Tail protein X, a bacterial protein, offered a binder a mixed surface. Greasy side chains such as Phe25, Leu29, Pro33 and Ile36 sat close to acidic Asp12, Asp23 and Glu30, with threonines and a lysine in a nearby loop. A partner had to cover the greasy part without burying a charge there, and still satisfy the polar groups around it. Everything told here, structures and outcomes alike, was computed; no binding was measured in a laboratory.

Target, tail protein X: MIIIASDNDRLDYLVYKHLKSLDNFSLVLELNPHLITKTHLDAGDKVYLPDIAPNIKQESKSKTLW

The binder was a nanobody, a single antibody domain that makes contact mainly through three loops, CDR1 to CDR3. Residues in both chains are numbered sequentially along the sequences shown.

Starting nanobody: QVKLQESGGGLVQPGGSLRLSCASSVPISNFEYLGWYRQAPGKQRELVAGINSGYYTMYADSVKGRFTISRDDAKNTVFLQMNSLTTEDTAVYYCNALELRYDRVLSYWGQGTQVTVSS

Computed backbone of the complex, before any changes:
Amino acid sequence: MIIIASDNDRLDYLVYKHLKSLDNFSLVLELNPHLITKTHLDAGDKVYLPDIAPNIKQESKSKTLW
Amino acid sequence: QVKLQESGGGLVQPGGSLRLSCASSVPISNFEYLGWYRQAPGKQRELVAGINSGYYTMYADSVKGRFTISRDDAKNTVFLQMNSLTTEDTAVYYCNALELRYDRVLSYWGQGTQVTVSS
């Protein structure tokens, strides 16, 4: 999954928004070497997110709500 | 080459506190990201806290307000202060560091330190 950042976005917020947890944050950084040095993203930055689990997997989103 | 060594784990009563340390064999300024993860038996590893080279921090919702990540570059050490512990915090805690080398990210993990919260 690829997300296009807006100016001044935080990567942790985008990861949480789309993956509903930060459990794979280190993996996201490994997939995005061009972002690891940025505190805030620039508009147009491509953010590669792993295709893990929305609501049917054992991600913390479902477990923490229930 | 790069070695991360966790310490400070142990047995503690509910409501207690522990401070975990992760000592690095190289300057921690070499890393773009340092984090603490934990894994309880039979569960997937989960993020606890992270800190980047700009000192921005992130926390899992389950530990916000109770845990604090910090770093001391002079001591080559990252810390996790854990307060108000509950039995649900029982896990092996791992230190993780990410180093940017040219266009690749190299990942390093410690061996883990056991934290057990039990009365």

In the starting model, the binder's Leu98, Leu100 and Val105, all in CDR3, lay against the target's helices, with Ile36 touched by all three. Tyr33 (CDR1) and Met58 (CDR2) reached Phe25, while Tyr37 and Asn96 hydrogen-bonded to Ser26. This design was the first baseline.

### Round 1: Glu32→Asn, Thr57→Leu, Ser107→Arg

Together, these three mutations were expected to hurt binding, and the baseline stayed as it was. In the baseline, Glu32 in CDR1 rested on the target's Ile36 and Thr37, Thr57 in CDR2 skimmed Arg10 and Asp12, and Ser107 in CDR3 came just within reach of Glu30. The model gave no dependable placement for the new side chains. Asparagine is shorter than glutamate, so lost contact at position 32 may have contributed, but the three effects could not be separated.

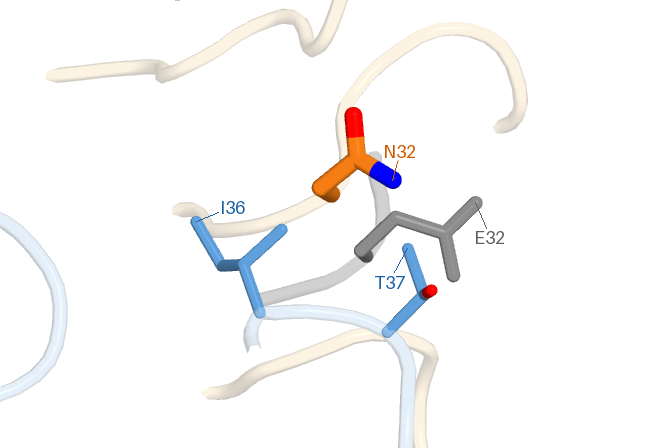
Close-up of Glu32→Asn with the target's Ile36 and Thr37; the old side chain is gray, the new one orange and the target's residues blue. Throughout, dashed lines are the polar contacts of just the one model drawn; a bond that most other predictions lack is treated as absent in the text.

### Round 2: Leu100→Phe, Asp103→Glu, Val105→Ala

This CDR3 trio scored below the baseline in the predictions and was not kept. Leu100 had covered the target's Ile36, and Val105 had touched Glu30, Pro33 and Ile36; Asp103 had only brushed Pro33. How the variant would sit remained uncertain. Alanine is smaller than valine, so a thinner greasy contact at position 105 is one possible reason, though the larger phenylalanine changed at the same time.

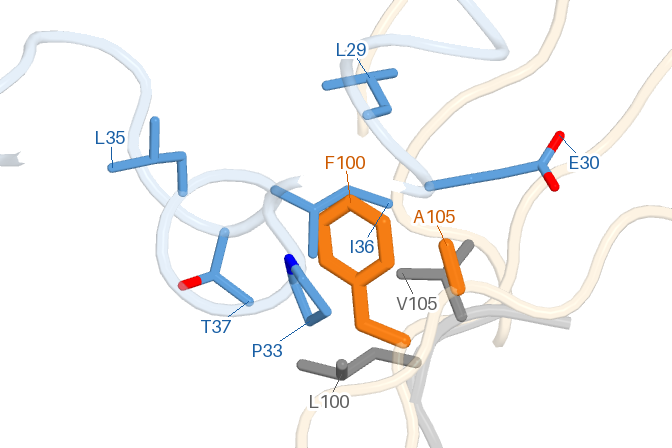
Close-up of Val105→Ala and Leu100→Phe, the variant laid onto the earlier design's pose, with the target's Leu29, Glu30, Pro33, Leu35, Ile36 and Thr37.

### Round 3: Leu98→Tyr, Asp103→Thr, Ser107→Ile

With these mutations the nanobody was expected to bind less well, so the baseline held. Leu98, in CDR3, had been the most embedded of the three, lying against the target's Ser26, Leu29 and Ile36, whereas Asp103 and Ser107 made only marginal contact with Pro33 and Glu30. No trustworthy new contacts could be read from the model. Tyrosine is bulkier than leucine and carries a polar hydroxyl, which may have suited that greasy spot poorly.

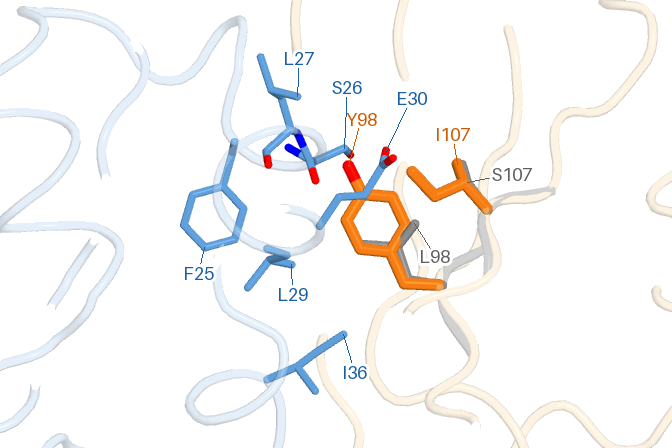
Close-up of Leu98→Tyr and Ser107→Ile, the variant laid onto the earlier design's pose, with the target's Phe25, Ser26, Leu27, Leu29, Glu30 and Ile36.

### Round 4: Glu32→Tyr, Leu98→Glu, Arg104→Tyr

The combination scored below the baseline and was dropped. It altered Glu32, beside the target's Ile36 and Thr37, and Leu98, against Ser26, Leu29 and Ile36; Arg104 in CDR3 had no lasting contact to lose. The variant's own contacts were too uncertain to describe. Glutamate at position 98 would have set a negative charge against greasy Leu29 and Ile36, a likely penalty, though not one isolated here.

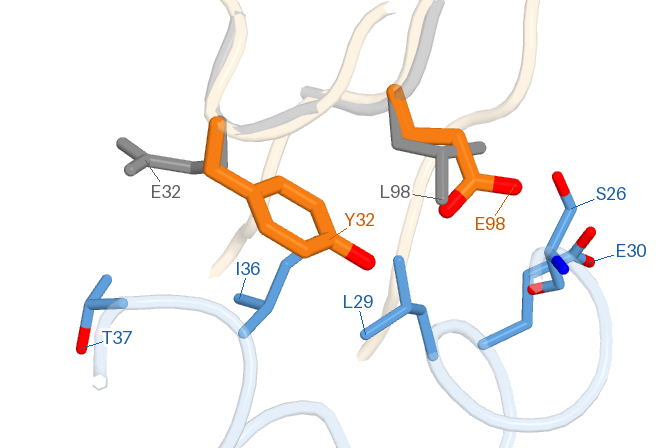
Close-up of Glu32→Tyr and Leu98→Glu, the variant laid onto the earlier design's pose, with the target's Ser26, Leu29, Glu30, Ile36 and Thr37.

### Round 5: Asn52→Ser, Tyr59→Lys, Ser107→His

These mutations, too, were expected to hurt, and none was carried forward. All three positions lay at the margin of the interface: in CDR2, Asn52 was near the target's Thr39 and Tyr59 near Leu22, while Ser107 in CDR3 was near Glu30. The new arrangement could not be modelled with confidence. Such slight starting contacts do not explain the drop.

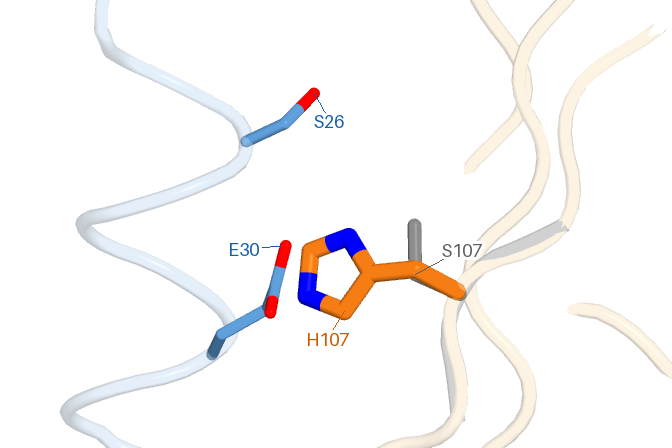
Close-up of Ser107→His, the variant laid onto the earlier design's pose, with the target's Ser26 and Glu30.

### Round 6: Glu32→Asn

Tried alone, this CDR1 mutation scored below the baseline, which therefore did not change. Glu32 had lain along the target's Ile36 and Thr37, and where asparagine would settle was unclear. The shorter side chain may have covered those two residues less well. This round showed that the mutation was unfavorable by itself in this baseline, without settling what its partners had done in Round 1.

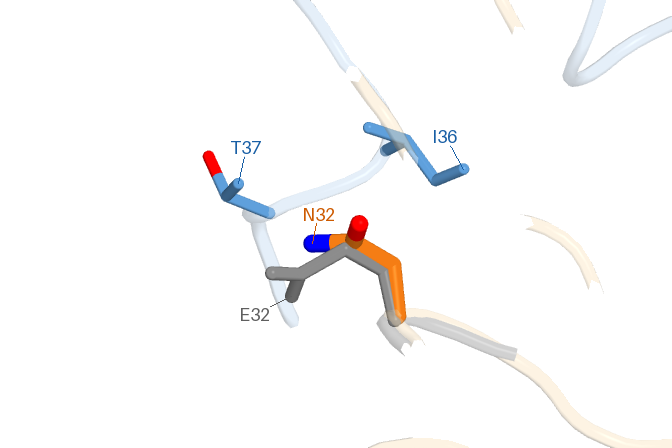
Close-up of Glu32→Asn, the variant laid onto the earlier design's pose, with the target's Ile36 and Thr37.

### Round 7: Tyr56→Asn

This single CDR2 mutation was expected to weaken binding, and the tyrosine was retained. Tyr56 had spread over the target's Thr39 and His40; the replacement had no reliable modelled position. Asparagine is smaller and lacks an aromatic ring, so it probably offered less surface to those residues.

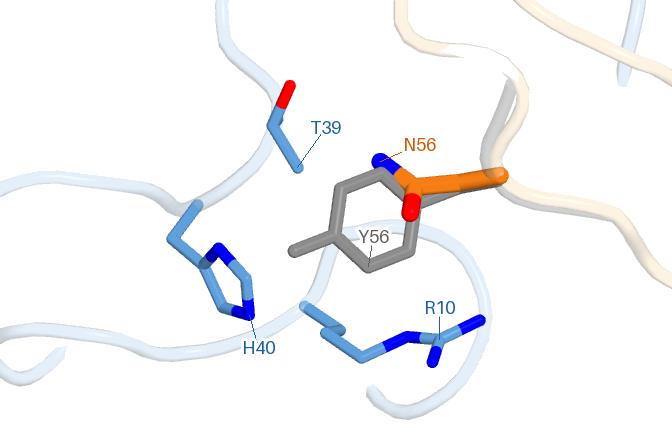
Close-up of Tyr56→Asn, the variant laid onto the earlier design's pose, with the target's Arg10, Thr39 and His40.

### Round 8: Asn52→Arg, Ser53→Val, Ser107→Gly

This set scored far above the baseline in the predictions and became the new baseline. Asn52 had barely met the target's Thr39, but Arg52 lay against Phe25 and its side chain hydrogen-bonded to the backbone of Leu35, Ile36 and Lys38. Val53 and Gly107 made no lasting contact in this comparison. The whole binder also shifted: Leu98 gained Glu30, while Glu32 lost Thr37. Arginine's length and many polar groups plausibly helped, but no variant separated it from the other two mutations.

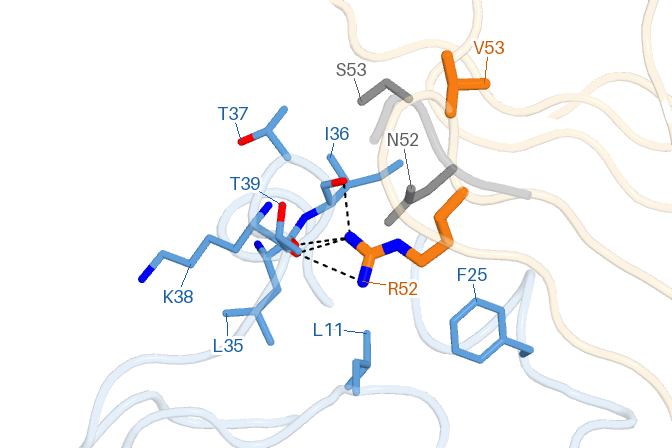
Close-up of Asn52→Arg and Ser53→Val with the target's Leu11, Phe25, Leu35, Ile36, Thr37, Lys38 and Thr39.

### Round 9: Tyr55→Asp

The mutation scored above the baseline and was carried forward. In the shifted pose, Tyr55 of CDR2 had touched the target's Thr37 and Thr39 and hydrogen-bonded to the backbone of Thr37. Asp55 made no lasting contact, and Tyr37 of the binder also lost its packing against Ser26. On contacts alone this should have been a loss, so the predicted gain remains unexplained.

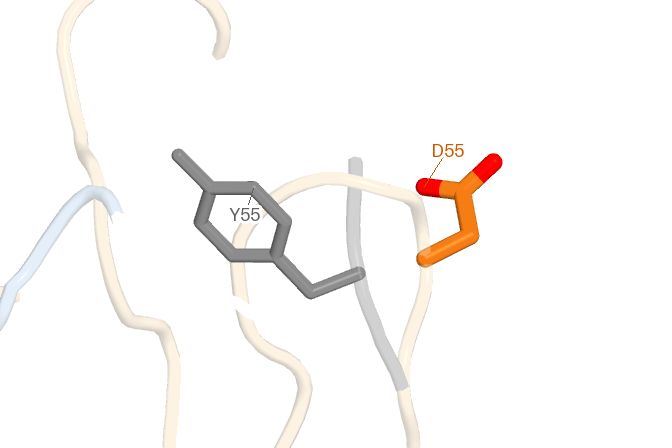
Close-up of Tyr55→Asp, the old binder laid onto the new pose, with no target residue close enough to be drawn.

### Round 10: Arg52→Tyr, Val53→Ser, Asp103→Tyr

Here the three mutations were expected to hurt badly, and the baseline was kept. Arg52 had held Phe25 and the backbone of Leu35, Ile36 and Lys38 on the target; Val53 had rested on Thr37, and Asp103 had grazed Pro33. The variant gave no clear picture of replacement contacts. Tyrosine is uncharged and has fewer polar groups than arginine, so it may not have made up for the lost hydrogen bonds.

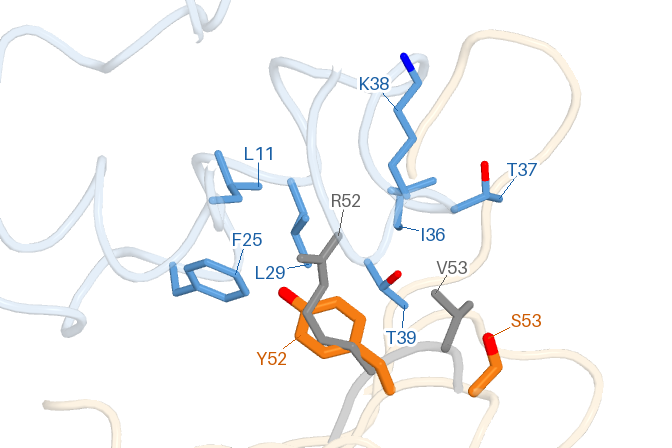
Close-up of Arg52→Tyr and Val53→Ser, the variant laid onto the earlier design's pose, with the target's Leu11, Phe25, Leu29, Ile36, Thr37, Lys38 and Thr39.

### Round 11: Arg52→Tyr, Tyr56→Ser, Leu100→Lys

This trio also scored far below the baseline and was discarded. Besides Arg52 and its several contacts, it replaced Tyr56, which since the shift had packed on and hydrogen-bonded to the target's Arg10 and Asp12, and Leu100, which covered Ile36. Once more the new contacts were indistinct. Each swap gave up something useful, and lysine would have brought a charge to greasy Ile36; the share of each is unknown.

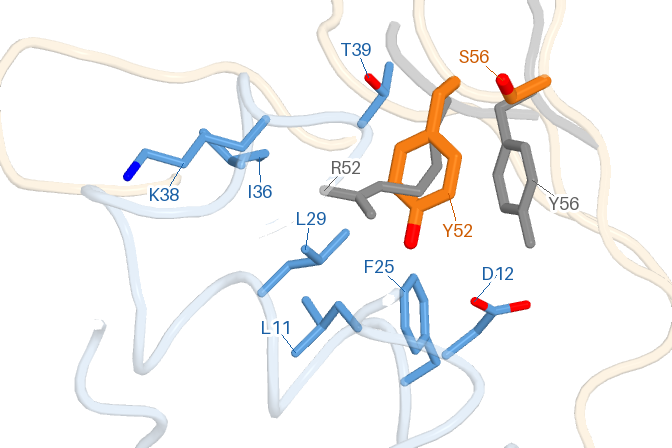
Close-up of Arg52→Tyr and Tyr56→Ser, the variant laid onto the earlier design's pose, with the target's Leu11, Asp12, Phe25, Leu29, Ile36, Lys38 and Thr39.

### Round 12: Val105→Thr

One mutation in CDR3 was enough for a large predicted loss, and valine stayed. Val105 had touched the target's Glu30, Pro33 and Ile36; Thr105 kept only Glu30, although neighboring Leu100 picked up Pro33. Threonine is close to valine in size but more polar, which suggests that this spot rewards a greasy side chain.

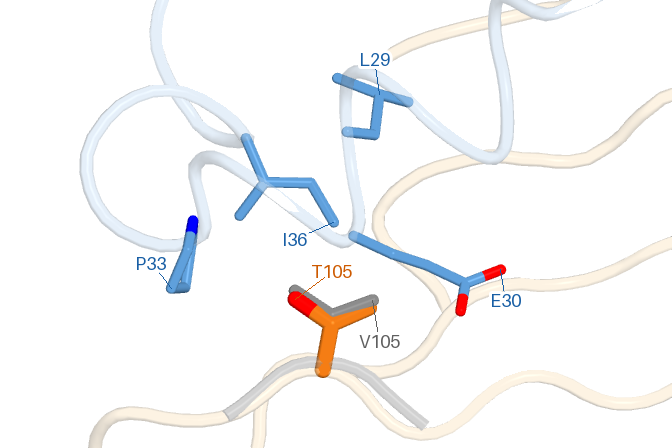
Close-up of Val105→Thr with the target's Leu29, Glu30, Pro33 and Ile36.

### Round 13: Glu32→Asn, Asp103→Gly, Gly107→Ser

The result was level with the baseline, which was left in place. Asn32 still lay on the target's Ile36, just as Glu32 had, Gly103 touched Pro33 as lightly as Asp103, and Ser107 regained a faint contact with Glu30. Elsewhere, Val53 gained Thr39 while Leu98 lost Glu30. So little changed at the mutated positions that an even outcome seems reasonable.

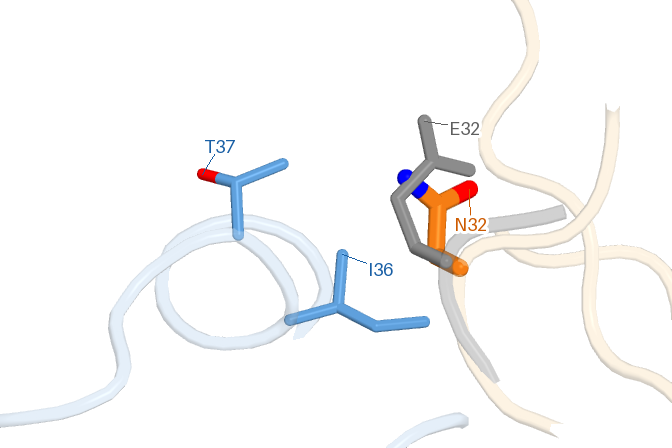
Close-up of Glu32→Asn with the target's Ile36 and Thr37.

### Round 14: Glu32→Asn

Alone in the current baseline, this mutation made no real difference to predicted binding, and it was not adopted. Asn32 kept the contact with the target's Ile36. Small gains appeared elsewhere, from Tyr37 to Ser26 and from Val53 to Lys38 and Thr39. In Round 6 the same swap had been unfavorable, but there Glu32 had also touched Thr37, a contact already gone from this baseline; that may be why less was at stake.

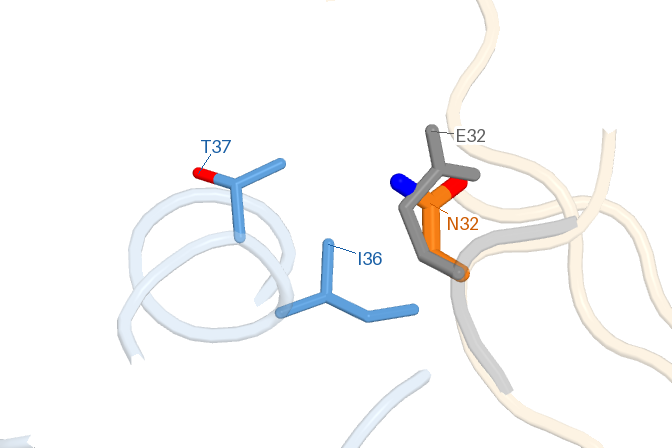
Close-up of Glu32→Asn with the target's Ile36 and Thr37.

### Round 15: Glu32→Asn, Thr57→Leu, Glu99→Trp

As a group, these mutations scored above the baseline and replaced it. Asn32 again held the target's Ile36, but neither Leu57 in CDR2 nor Trp99 in CDR3 made a lasting contact. At other positions, Tyr37 gained Ser26 and Trp109 gained Leu65, while Asp61 lost its hydrogen bond to Tyr16. Since Asn32 alone had been neutral, the benefit probably involved Leu57, Trp99 or the combination; the contacts do not say which.

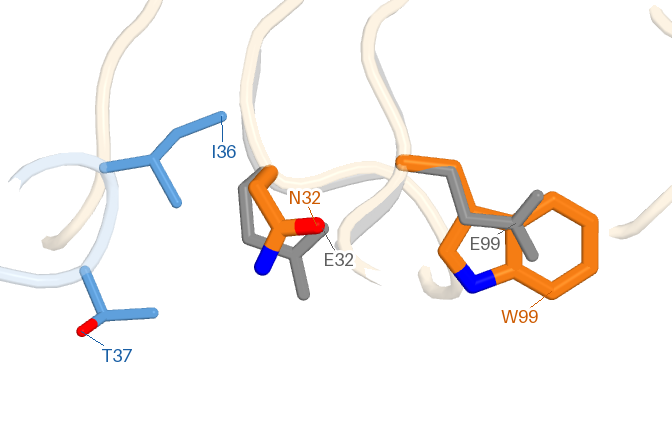
Close-up of Glu32→Asn and Glu99→Trp, the old binder laid onto the new pose, with the target's Ile36 and Thr37.

### Round 16: Leu100→Phe

This CDR3 mutation was expected to hurt, so leucine remained. Phe100 kept the target's Ile36 and even added Pro33, yet the binder's Trp109 lost both Leu65 and Trp66. The bulkier ring may have gained locally at the cost of contacts elsewhere.

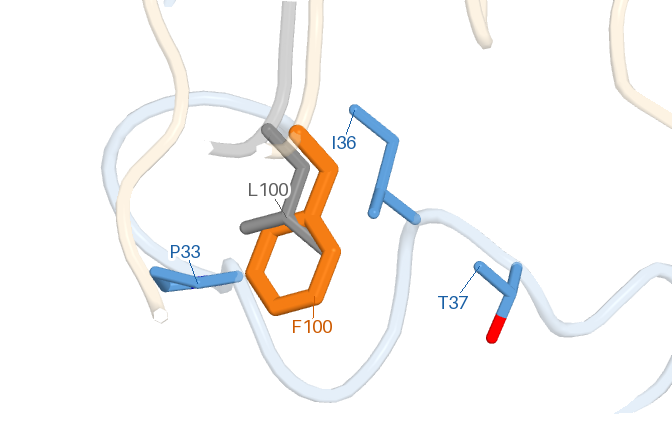
Close-up of Leu100→Phe with the target's Pro33, Ile36 and Thr37.

### The overall best design

The best design was the one from Round 15, predicted to bind far better than the start. It carried Asn32, Arg52, Val53, Asp55, Leu57, Trp99 and Gly107.

Best nanobody: QVKLQESGGGLVQPGGSLRLSCASSVPISNFNYLGWYRQAPGKQRELVAGIRVGDYLMYADSVKGRFTISRDDAKNTVFLQMNSLTTEDTAVYYCNALWLRYDRVLGYWGQGTQVTVSS

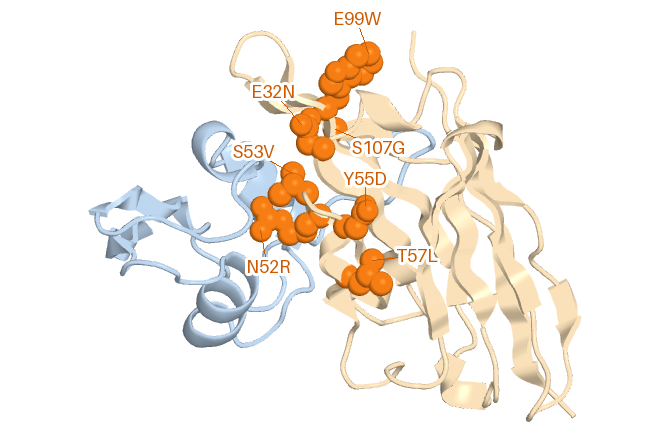
The whole final complex, target pale blue and binder pale orange, with the side chains that differ from the start shown as orange spheres.

### What this target wants from a binder

The predictions favor a greasy CDR3 patch against the target's Leu29, Pro33 and Ile36. Valine at position 105 has the clearest support, since threonine alone was costly. Leucine suits position 100, where phenylalanine alone scored lower. Leucine at 98 also looks right, though tyrosine and glutamate were tried there only alongside other mutations. Polar or charged replacements in this patch are best avoided, and extra bulk is no sure gain.

In CDR2, a long, positively charged arginine at position 52 is favored for reaching Phe25 and the backbone of Leu35, Ile36 and Lys38, although it was never tested alone. Tyrosine at 56 deserves keeping: asparagine alone scored lower in the first pose, and the tyrosine later engaged Arg10 and Asp12. Aspartate at 55 is favored for reasons the contacts do not show.

Position 32 depends on its surroundings, so a swap rejected in one baseline may merit another look after the pose shifts. Tyr33, Tyr37, Met58 and Asn96 also contact the target but were never varied, so keeping them is a cautious choice, not a tested one. Glu46 sits near the target's Asp23, a like charge that remains an untested weak point.